# Sequence variants of a nanobody against a fructose-specific IIA protein

The starting design was a 125-residue nanobody (VHH), modelled against a largely helical surface of the fructose-specific IIA component of a Bacillota phosphotransferase system (PTS).

Target sequence: MEIIELFDESTMNLNLQGETKDQIIEEMVTLLDEGGVLADKDDYKKAIYAREEQSSTGLGFDIAIPHAKTAAVKTARVAFGKSDKGFDFGAEDGTKAHLIFMIAATDTDSNLHLQALATLSRNLIKADFRAKLLAANTAGEVMDVLKTL

Starting design: EVQLVESGGGVVQPGGSLRLSCAASGFPFRFYLMSWVRQAPGKGPEWVSSIIGSNGDILYADSVKGRFTISRDNSKNTLYLQMNSLRPEDTALYYCARDVLSKEDVLEFFNGDHSSQGTLVTVSS

Modelled complex:
């Protein structure tokens, strides 16, 4: 499966309003739920928090990649979010984030979320790739950058 | 320079245990998916297990699930593989690798320039 198949313009929000971790998680979970990919919004959100309790998914470098693999997901998806003002996602290096990828994986896909996380992580530590995402003004422009994955 | 140095291999009887270690340097270890891969004599290369981030994001090959445990210590830049209930078919040269998850990734690893020698595990009576 190509990683680009996990993205859809309907689950992208280039104008996130949240300033705190909880507010951003709520916006991103709502984005996935409105995109029709969750079987249970509340159980998915619980799975996201259960993963966050192990360690923060704030990557540093302006990025957060919260993720969960759970039966509460009926269709695998990666939601994309961007915030001009930034938000606190608990990165250990103390940086705020402006970009967020929320990975929703079904419990039947054996390695999908690790494939997505690995691909995103190794590209997102590249400053050029991050700059292209930060400069994108439409979901279509975001998709164009993501097609280079 | 990127360096990965495997250790902890040896000869054990079936049902035995070994713990492999991989010391990493030259790259930001905590951001990379890390994997164990192996190659047995006369067989194609095989992905064994992968871990990304801290200890919450782990996958195993079906052939080792329930017997092997992958872990990492990001503060020491070290990857581990605890191997229990070892079988003769686990006999192989084991390598640690960055960003190897798919069958294509395994082939690229073994066809490319990997600088490590691996660590040999022999399971025999």
């Amino acid at each position: 499966m190509e990683i680009i198949e996990l993205f859809d313009e309907s689950t992208m929000n280039l104008n996130l309003q949240g300033e705190t971790k909880d507010q951003i998680i709520e916006e991103m979970v709502t984005l996935l739920d409105e995109g029709g990919v969750l079987a249970d919004k509340d159980d998915y959100k619980k799975a996201i928090y259960a993963r966050e309790e192990q360690s923060s998914t704030g990557l540093g470098f302006d990025i957060a990649i919260p993720h969960a693999k759970t039966a509460a997901v009926k269709t695998a998806r990666v939601a994309f979010g961007k915030s001009d003002k930034g938000f606190d996602f608990g990165a250990e290096d103390g940086t705020k984030a402006h970009l967020i990828f929320m990975i929703a994986a079904t419990d039947t896909d054996s390695n999908l979320h690790l494939q997505a996380l690995a691909t995103l992580s190794r590209n997102l530590i590249k400053a050029d790739f991050r700059a292209k995402l930060l400069a994108a003004n439409t979901a279509g422009e975001v998709m164009d950058v993501l097609k280079t994955l | 320079e990127v360096q990965l140095v495997e250790s902890g291999g040896g000869v054990v009887q079936p049902g035995g245990s070994l713990r492999l270690s991989c010391a990493a340097s030259g790259f930001p270890f905590r951001f990379y998916l890390m994997s164990w891969v192996r190659q047995a004599p006369g067989k194609g290369p095989e992905w064994v297990s992968s871990i990304i981030g801290s200890n919450g994001d782990i996958l195993y090959a079906d052939s080792v699930k329930g017997r092997f445990t992958i872990s990492r210590d990001n503060s020491k830049n070290t990857l581990y593989l605890q191997m229990n209930s070892l079988r003769p078919e686990d006999t192989a040269l084991y390598y640690c690798a960055r960003d190897v998850l798919s069958k294509e990734d395994v082939l690229e690893f073994f066809n490319g320039d990997h600088s490590s020698q691996g660590t040999l595990v022999t399971v025999s009576s």

Residues are numbered sequentially along each chain, without an antibody numbering scheme. Binder Phe31 lay against target Leu59, Phe61 and Ile125, the last also touched by binder Tyr32. Binder Leu33, Ile52, Leu59 and Leu101 covered the target between Asn111 and Ala118. Binder Asp57 formed a salt bridge with target Arg51 and a hydrogen bond to His67, while binder Asp99 paired with target Arg122.

All structures and outcomes were inferred from computational predictions, and none was measured. Each step was made on, and compared with, the best design so far, termed the reference.

## 1. p.Leu33Arg

Binder Leu33, which rested on target Ala118, became arginine. Our model estimated that this greatly diminished binding. The variant could not be placed with confidence, so its contacts were unknown, but a long, charged side chain probably suited this nonpolar spot poorly.

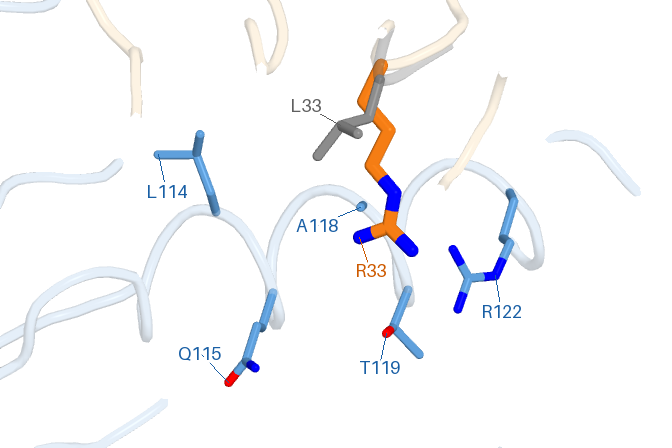
p.Leu33Arg laid onto the earlier pose, with the old side chain gray, the new one orange and target residues, including Ala118 and Arg122, blue. Dashes in these pictures mark polar contacts in a single prediction; the text goes by what most predictions agree on, which may be fewer bonds.

## 2. p.Leu101Phe

Phenylalanine replaced binder Leu101, which lay against target Gln115. With the reference as the baseline, predicted affinity stayed about level, and leucine was retained. The ring met target Leu114, Gln115 and Ala118, and the backbone hydrogen-bonded to Asn111. Binder Pro28 and Tyr32 also reached target Ile125 and Arg122, respectively, but the added contacts brought no apparent advantage.

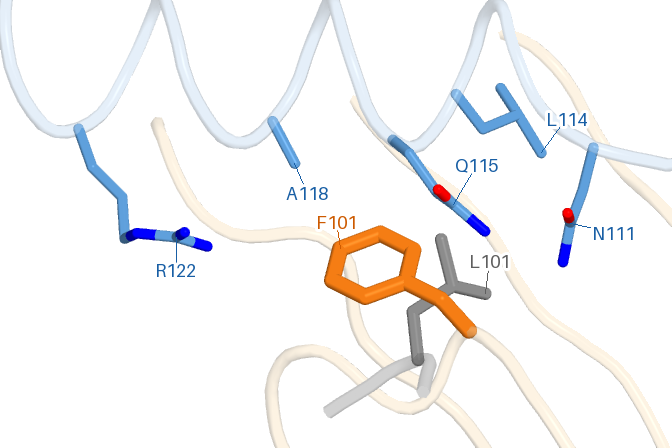
p.Leu101Phe beside target Asn111, Leu114, Gln115 and Ala118.

## 3. p.Phe31Tyr/p.Ser102Thr

Binder Phe31, seated on target Leu59, Phe61 and Ile125, became tyrosine, while binder Ser102, which had no stable partner, became threonine. Following these substitutions, the nanobody was expected to bind more tightly, and it became the reference. Tyr31 kept the same neighbours, and Thr102 reached target Gln115. Either substitution, or both, could have been responsible.

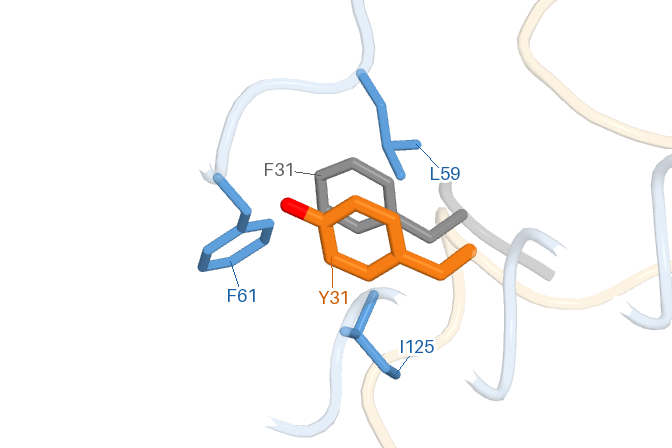
p.Phe31Tyr against target Leu59, Phe61 and Ile125.

## 4. p.Tyr31His

Histidine replaced binder Tyr31 on the patch formed by target Leu59, Phe61 and Ile125. Our model estimated that binding weakened. His31 touched target Phe61 and hydrogen-bonded to the Leu59 backbone but no longer reached Ile125, and binder Leu101 lost target Leu114. The smaller, more polar ring probably covered the hydrophobic patch less well.

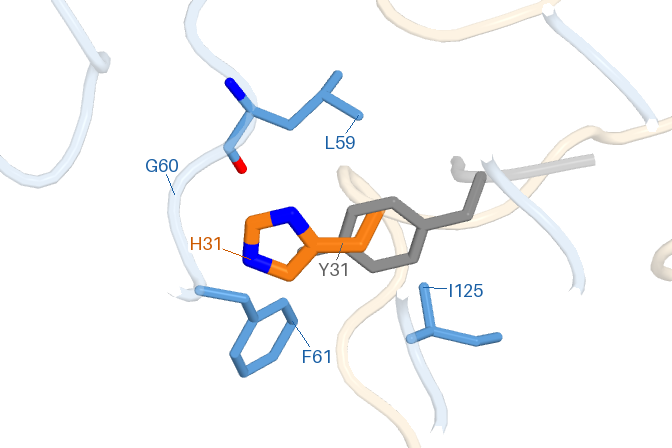
p.Tyr31His with target Leu59, Gly60, Phe61 and Ile125.

## 5. p.Tyr32Arg/p.Leu101Ile

In the reference, binder Tyr32 lay against target Arg122, and binder Leu101 against target Asn111, Leu114 and Gln115. Relative to this baseline, changing them to arginine and isoleucine lowered predicted affinity.

The pose shifted, placing Arg32 on target Ile125 and Ile101 on target Ala118, while binder Tyr31 left Ile125. Binder Asp99 exchanged its salt bridge with target Arg122 for a backbone hydrogen bond, and binder Asp105 took over the charge pairing. This arrangement seemed less favourable, although the substitutions' effects could not be separated.

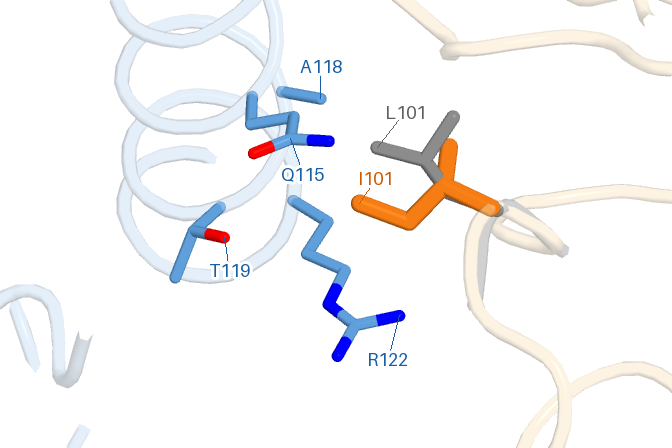
p.Leu101Ile near target Gln115, Ala118 and Arg122, with the old binder laid onto the new pose.

## 6. p.Ser54Tyr

Binder Ser54, which only grazed target Ser55, became tyrosine. Following this substitution, the nanobody was expected to bind less tightly. Tyr54 reached target Leu59, but accommodating a bulky ring beside this target loop may have cost more than the contact returned.

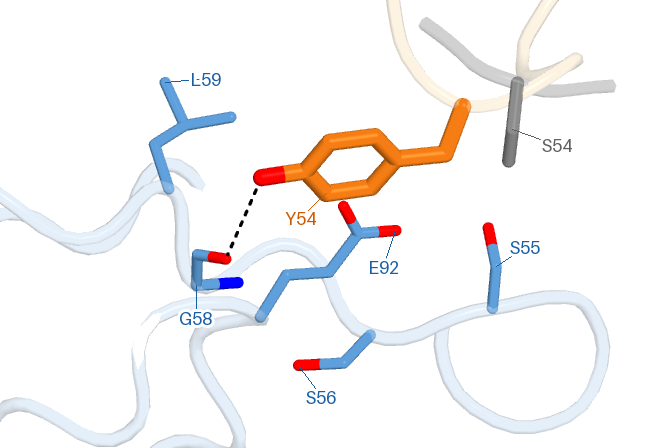
p.Ser54Tyr near target Ser55, Gly58 and Leu59.

## 7. p.Asn55Tyr

Tyrosine replaced binder Asn55, which made no persistent contact with the target. Our model estimated that this diminished binding. The ring merely brushed target Arg51, Gln54 and Ser55, suggesting that this polar edge offered it no proper seat.

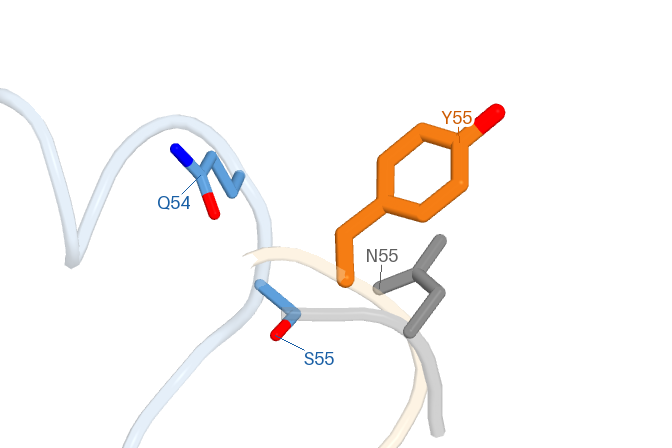
p.Asn55Tyr beside target Gln54 and Ser55.

## 8. p.Tyr31Val

Binder Tyr31, in contact with target Leu59, Phe61 and Ile125, was shortened to valine. Against the reference, computed affinity fell. Val31 touched the same residues, although binder Leu101 lost target Leu114. A small branched side chain presumably buried less of the patch than a broad ring did.

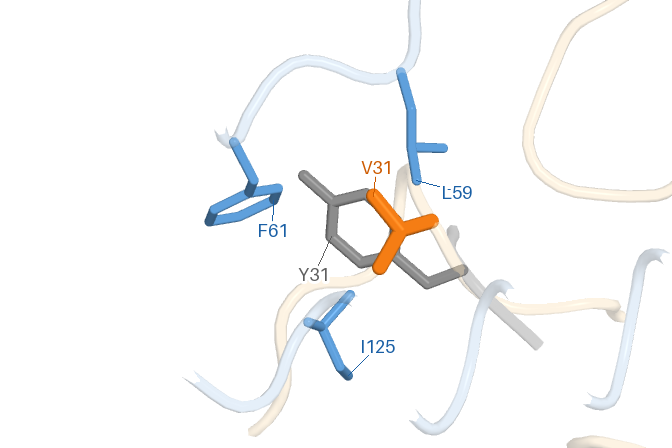
p.Tyr31Val against target Leu59, Phe61 and Ile125.

## 9. p.Asn55Asp/p.Phe109Trp

Binder Asn55 and Phe109, neither consistently touching the target, became aspartate and tryptophan. Following both substitutions, the nanobody was predicted to bind far less tightly. Asp55 formed a salt bridge with target Arg51, and Trp109 found no stable partner. These contacts did not explain the loss, which could not be assigned to either substitution.

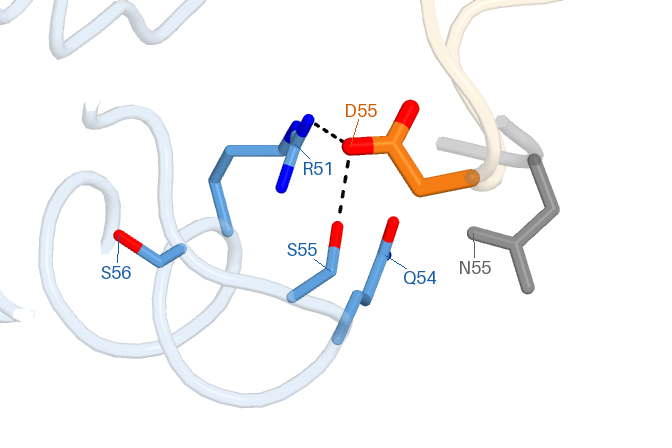
p.Asn55Asp with target Arg51, Gln54 and Ser55.

## 10. p.Ser54Asn

Asparagine replaced binder Ser54, removing a side chain at the margin of target Ser55. Our model estimated that this boosted binding, and the variant became the reference. Asn54 had no lasting target contact, while target Leu114 gained binder Leu33 as a neighbour and lost binder Asp57. The benefit may have been indirect, perhaps through the shape of the binder loop.

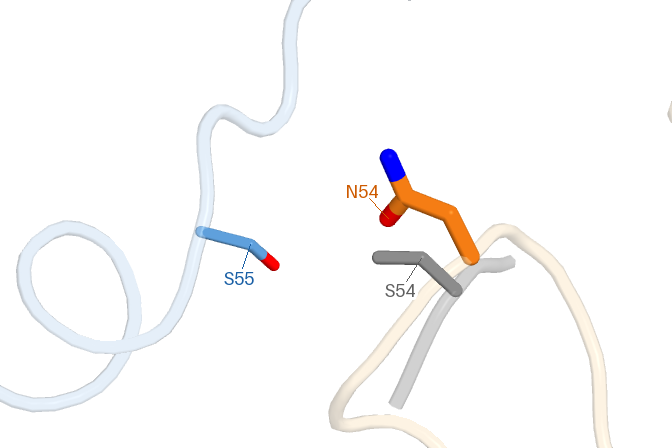
p.Ser54Asn near target Ser55.

## 11. p.Gly56Val

Binder Gly56, which scarcely reached target Arg51 and Gln54, became valine. With the reference as the baseline, predicted affinity rose greatly, and the substitution was carried forward. Val56 settled against both target residues. Adding a small side chain may have filled a gap, restrained the flexible glycine backbone, or both.

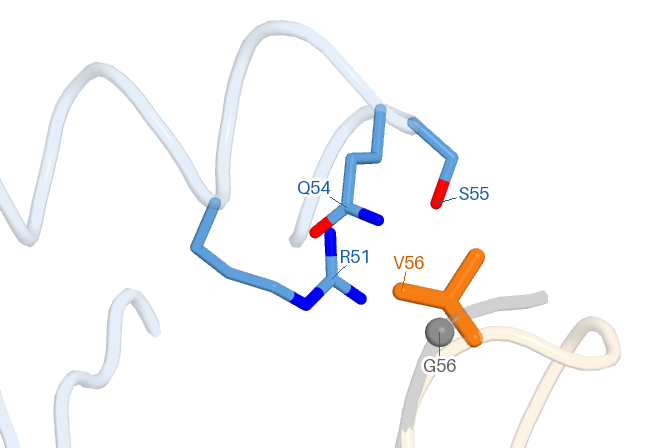
p.Gly56Val beside target Arg51, Gln54 and Ser55.

## 12. p.Leu101Gly

Binder Leu101, lying across target Asn111, Leu114 and Gln115, was reduced to glycine. Following this substitution, far weaker binding was expected. Gly101 offered only a backbone hydrogen bond to target Asn111. Binder Ile52 gained target Leu114, but this apparently could not offset the missing side chain.

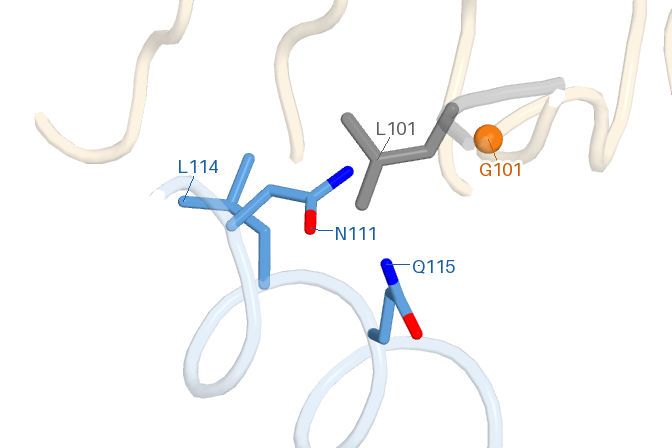
p.Leu101Gly with target Asn111, Leu114 and Gln115.

## 13. p.Leu101Val

Valine next replaced binder Leu101 over target Asn111, Leu114 and Gln115. Our model estimated that binding diminished sharply. Val101 only skimmed Gln115, probably being too short to span the site. Binder Tyr31 also lost its backbone hydrogen bond to target Ser121, and binder Asp57 its contact with target Leu117.

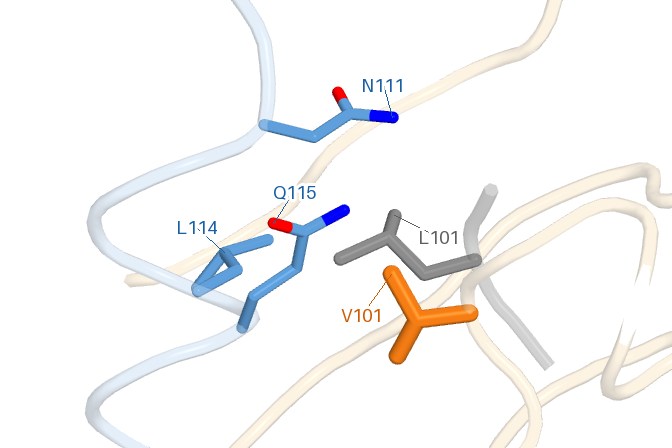
p.Leu101Val near target Asn111, Leu114 and Gln115.

## 14. p.Leu101Tyr

Binder Leu101, with the same target neighbours, was changed to tyrosine. Relative to the reference, computed affinity dropped steeply. Tyr101 touched target Asn111 and Gln115 but missed Leu114. Binder Pro28, Tyr31 and Thr102 lost their respective contacts with target Ile125, Ser121 and Gln115. Since phenylalanine had been tolerated, albeit in an earlier reference, the hydroxyl was a likelier cause than ring size.

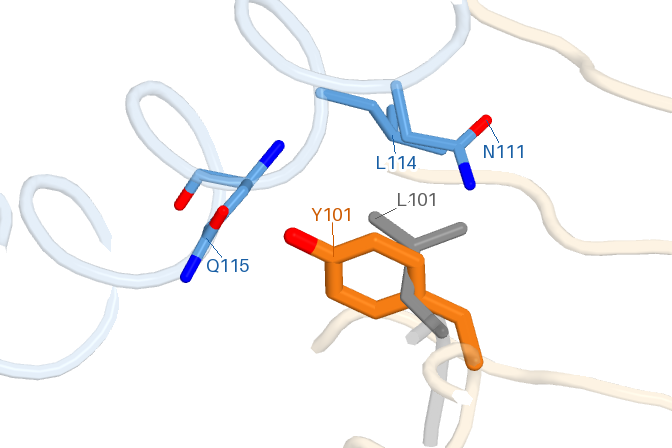
p.Leu101Tyr beside target Asn111, Leu114 and Gln115.

## 15. p.Asp57Glu

Binder Asp57, which paired with target Arg51, hydrogen-bonded to His67 and touched Leu117, was lengthened to glutamate. Following this substitution, the nanobody was predicted to bind much less tightly. Glu57 preserved both polar interactions but met target Leu114 in place of Leu117, and binder Thr102 lost target Gln115. The extra methylene may have strained a closely spaced site.

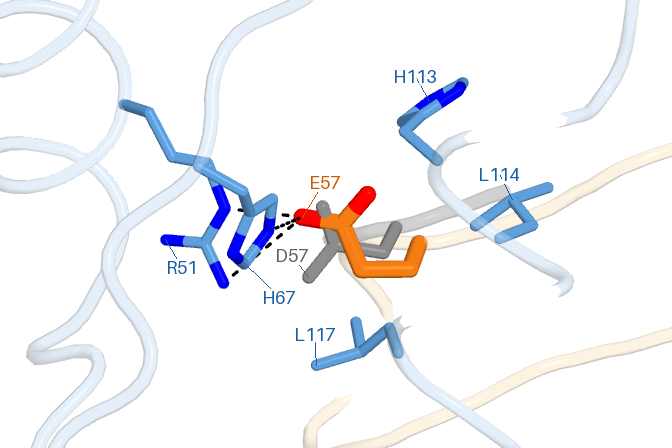
p.Asp57Glu among target Arg51, His67, Leu114 and Leu117.

## 16. p.Asp113Gly

Glycine replaced binder Asp113, which had no regular partner on the target. Our model estimated that binding was essentially unchanged, and the reference was kept. Gly113 likewise made no stable contact, consistent with a position outside the interface.

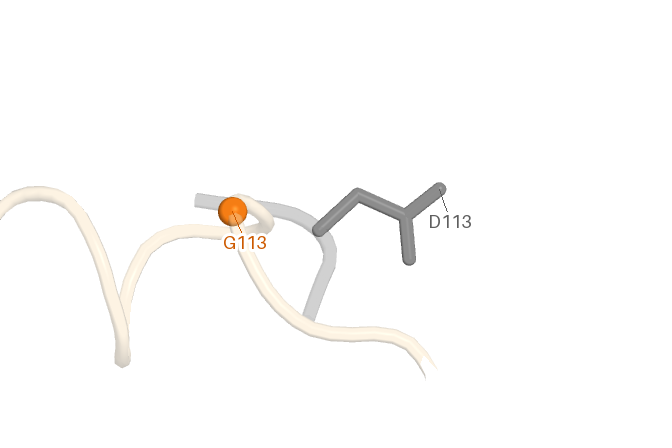
p.Asp113Gly, with no target residue close enough to be drawn.

## 17. p.Ile52Tyr

Binder Ile52, resting on target Leu117 and Ala118, became tyrosine. With the reference as the baseline, predicted affinity was far lower. Tyr52 kept both neighbours and hydrogen-bonded to target Ser121, which lost its bond to the backbone of binder Tyr31. Binder Pro28 and Thr102 also parted from target Ile125 and Gln115, suggesting that the larger ring displaced the surrounding loops.

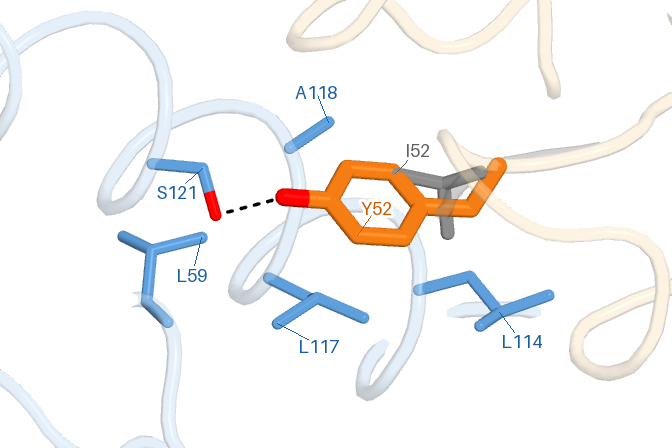
p.Ile52Tyr against target Leu117, Ala118 and Ser121.

## 18. p.Val56Ser

Serine replaced binder Val56, which lay against target Arg51 and Gln54. Following this substitution, the nanobody was expected to bind about as tightly as the reference, and valine was retained. Ser56 hydrogen-bonded to target Ser55 instead. That bond may have compensated for the lost packing, or either side chain may have steadied the loop relative to glycine.

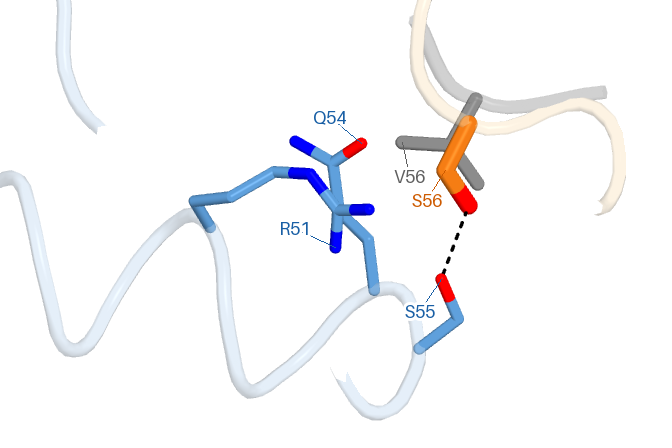
p.Val56Ser beside target Arg51, Gln54 and Ser55.

## The final design and the target's preferences

The best design overall carried p.Phe31Tyr/p.Ser54Asn/p.Gly56Val/p.Ser102Thr. Its interface was modelled with confidence, and its predicted binding was far stronger than that of the starting design.

Final design: EVQLVESGGGVVQPGGSLRLSCAASGFPFRYYLMSWVRQAPGKGPEWVSSIIGNNVDILYADSVKGRFTISRDNSKNTLYLQMNSLRPEDTALYYCARDVLTKEDVLEFFNGDHSSQGTLVTVSS

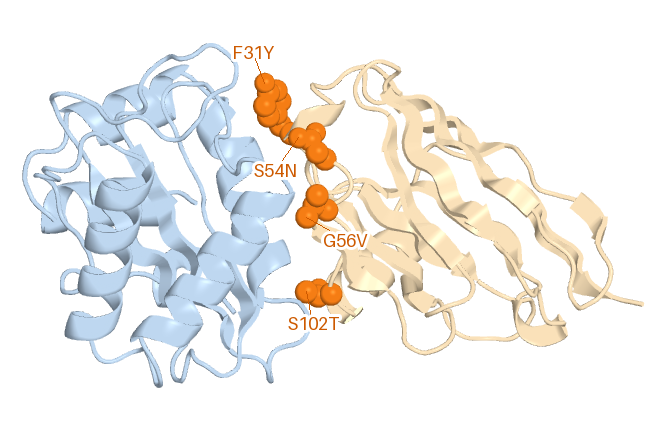
The final complex, with the target pale blue, the binder pale orange and side chains that differ from the start as orange spheres.

The predictions favoured closely fitted hydrophobic side chains along the target helix bearing Leu114, Leu117 and Ala118, supplied by binder Leu33, Ile52, Leu59 and Leu101. Binder position 101 suited leucine or, in the starting background, phenylalanine. Binder position 31 preferred a large aromatic ring over target Leu59, Phe61 and Ile125, although tyrosine's advantage over phenylalanine was never separated from the effect of binder Thr102.

Acidic residues flanked this core, with binder Asp57 engaging target Arg51 and His67, and binder Asp99, which was never varied, pairing with target Arg122. At the polar edge, the predictions favoured asparagine at binder positions 54 and 55 and a small side chain, valine or serine, at 56.

The binder residues they disfavoured were arginine at 33, histidine or valine at 31, glutamate at 57, glycine or valine at 101, and tyrosine at 52, 54, 55 or 101. Several of the poorer variants gained a hydrogen bond or salt bridge, so side-chain size and the preservation of neighbouring contacts appeared to be better guides to predicted binding than any single new interaction.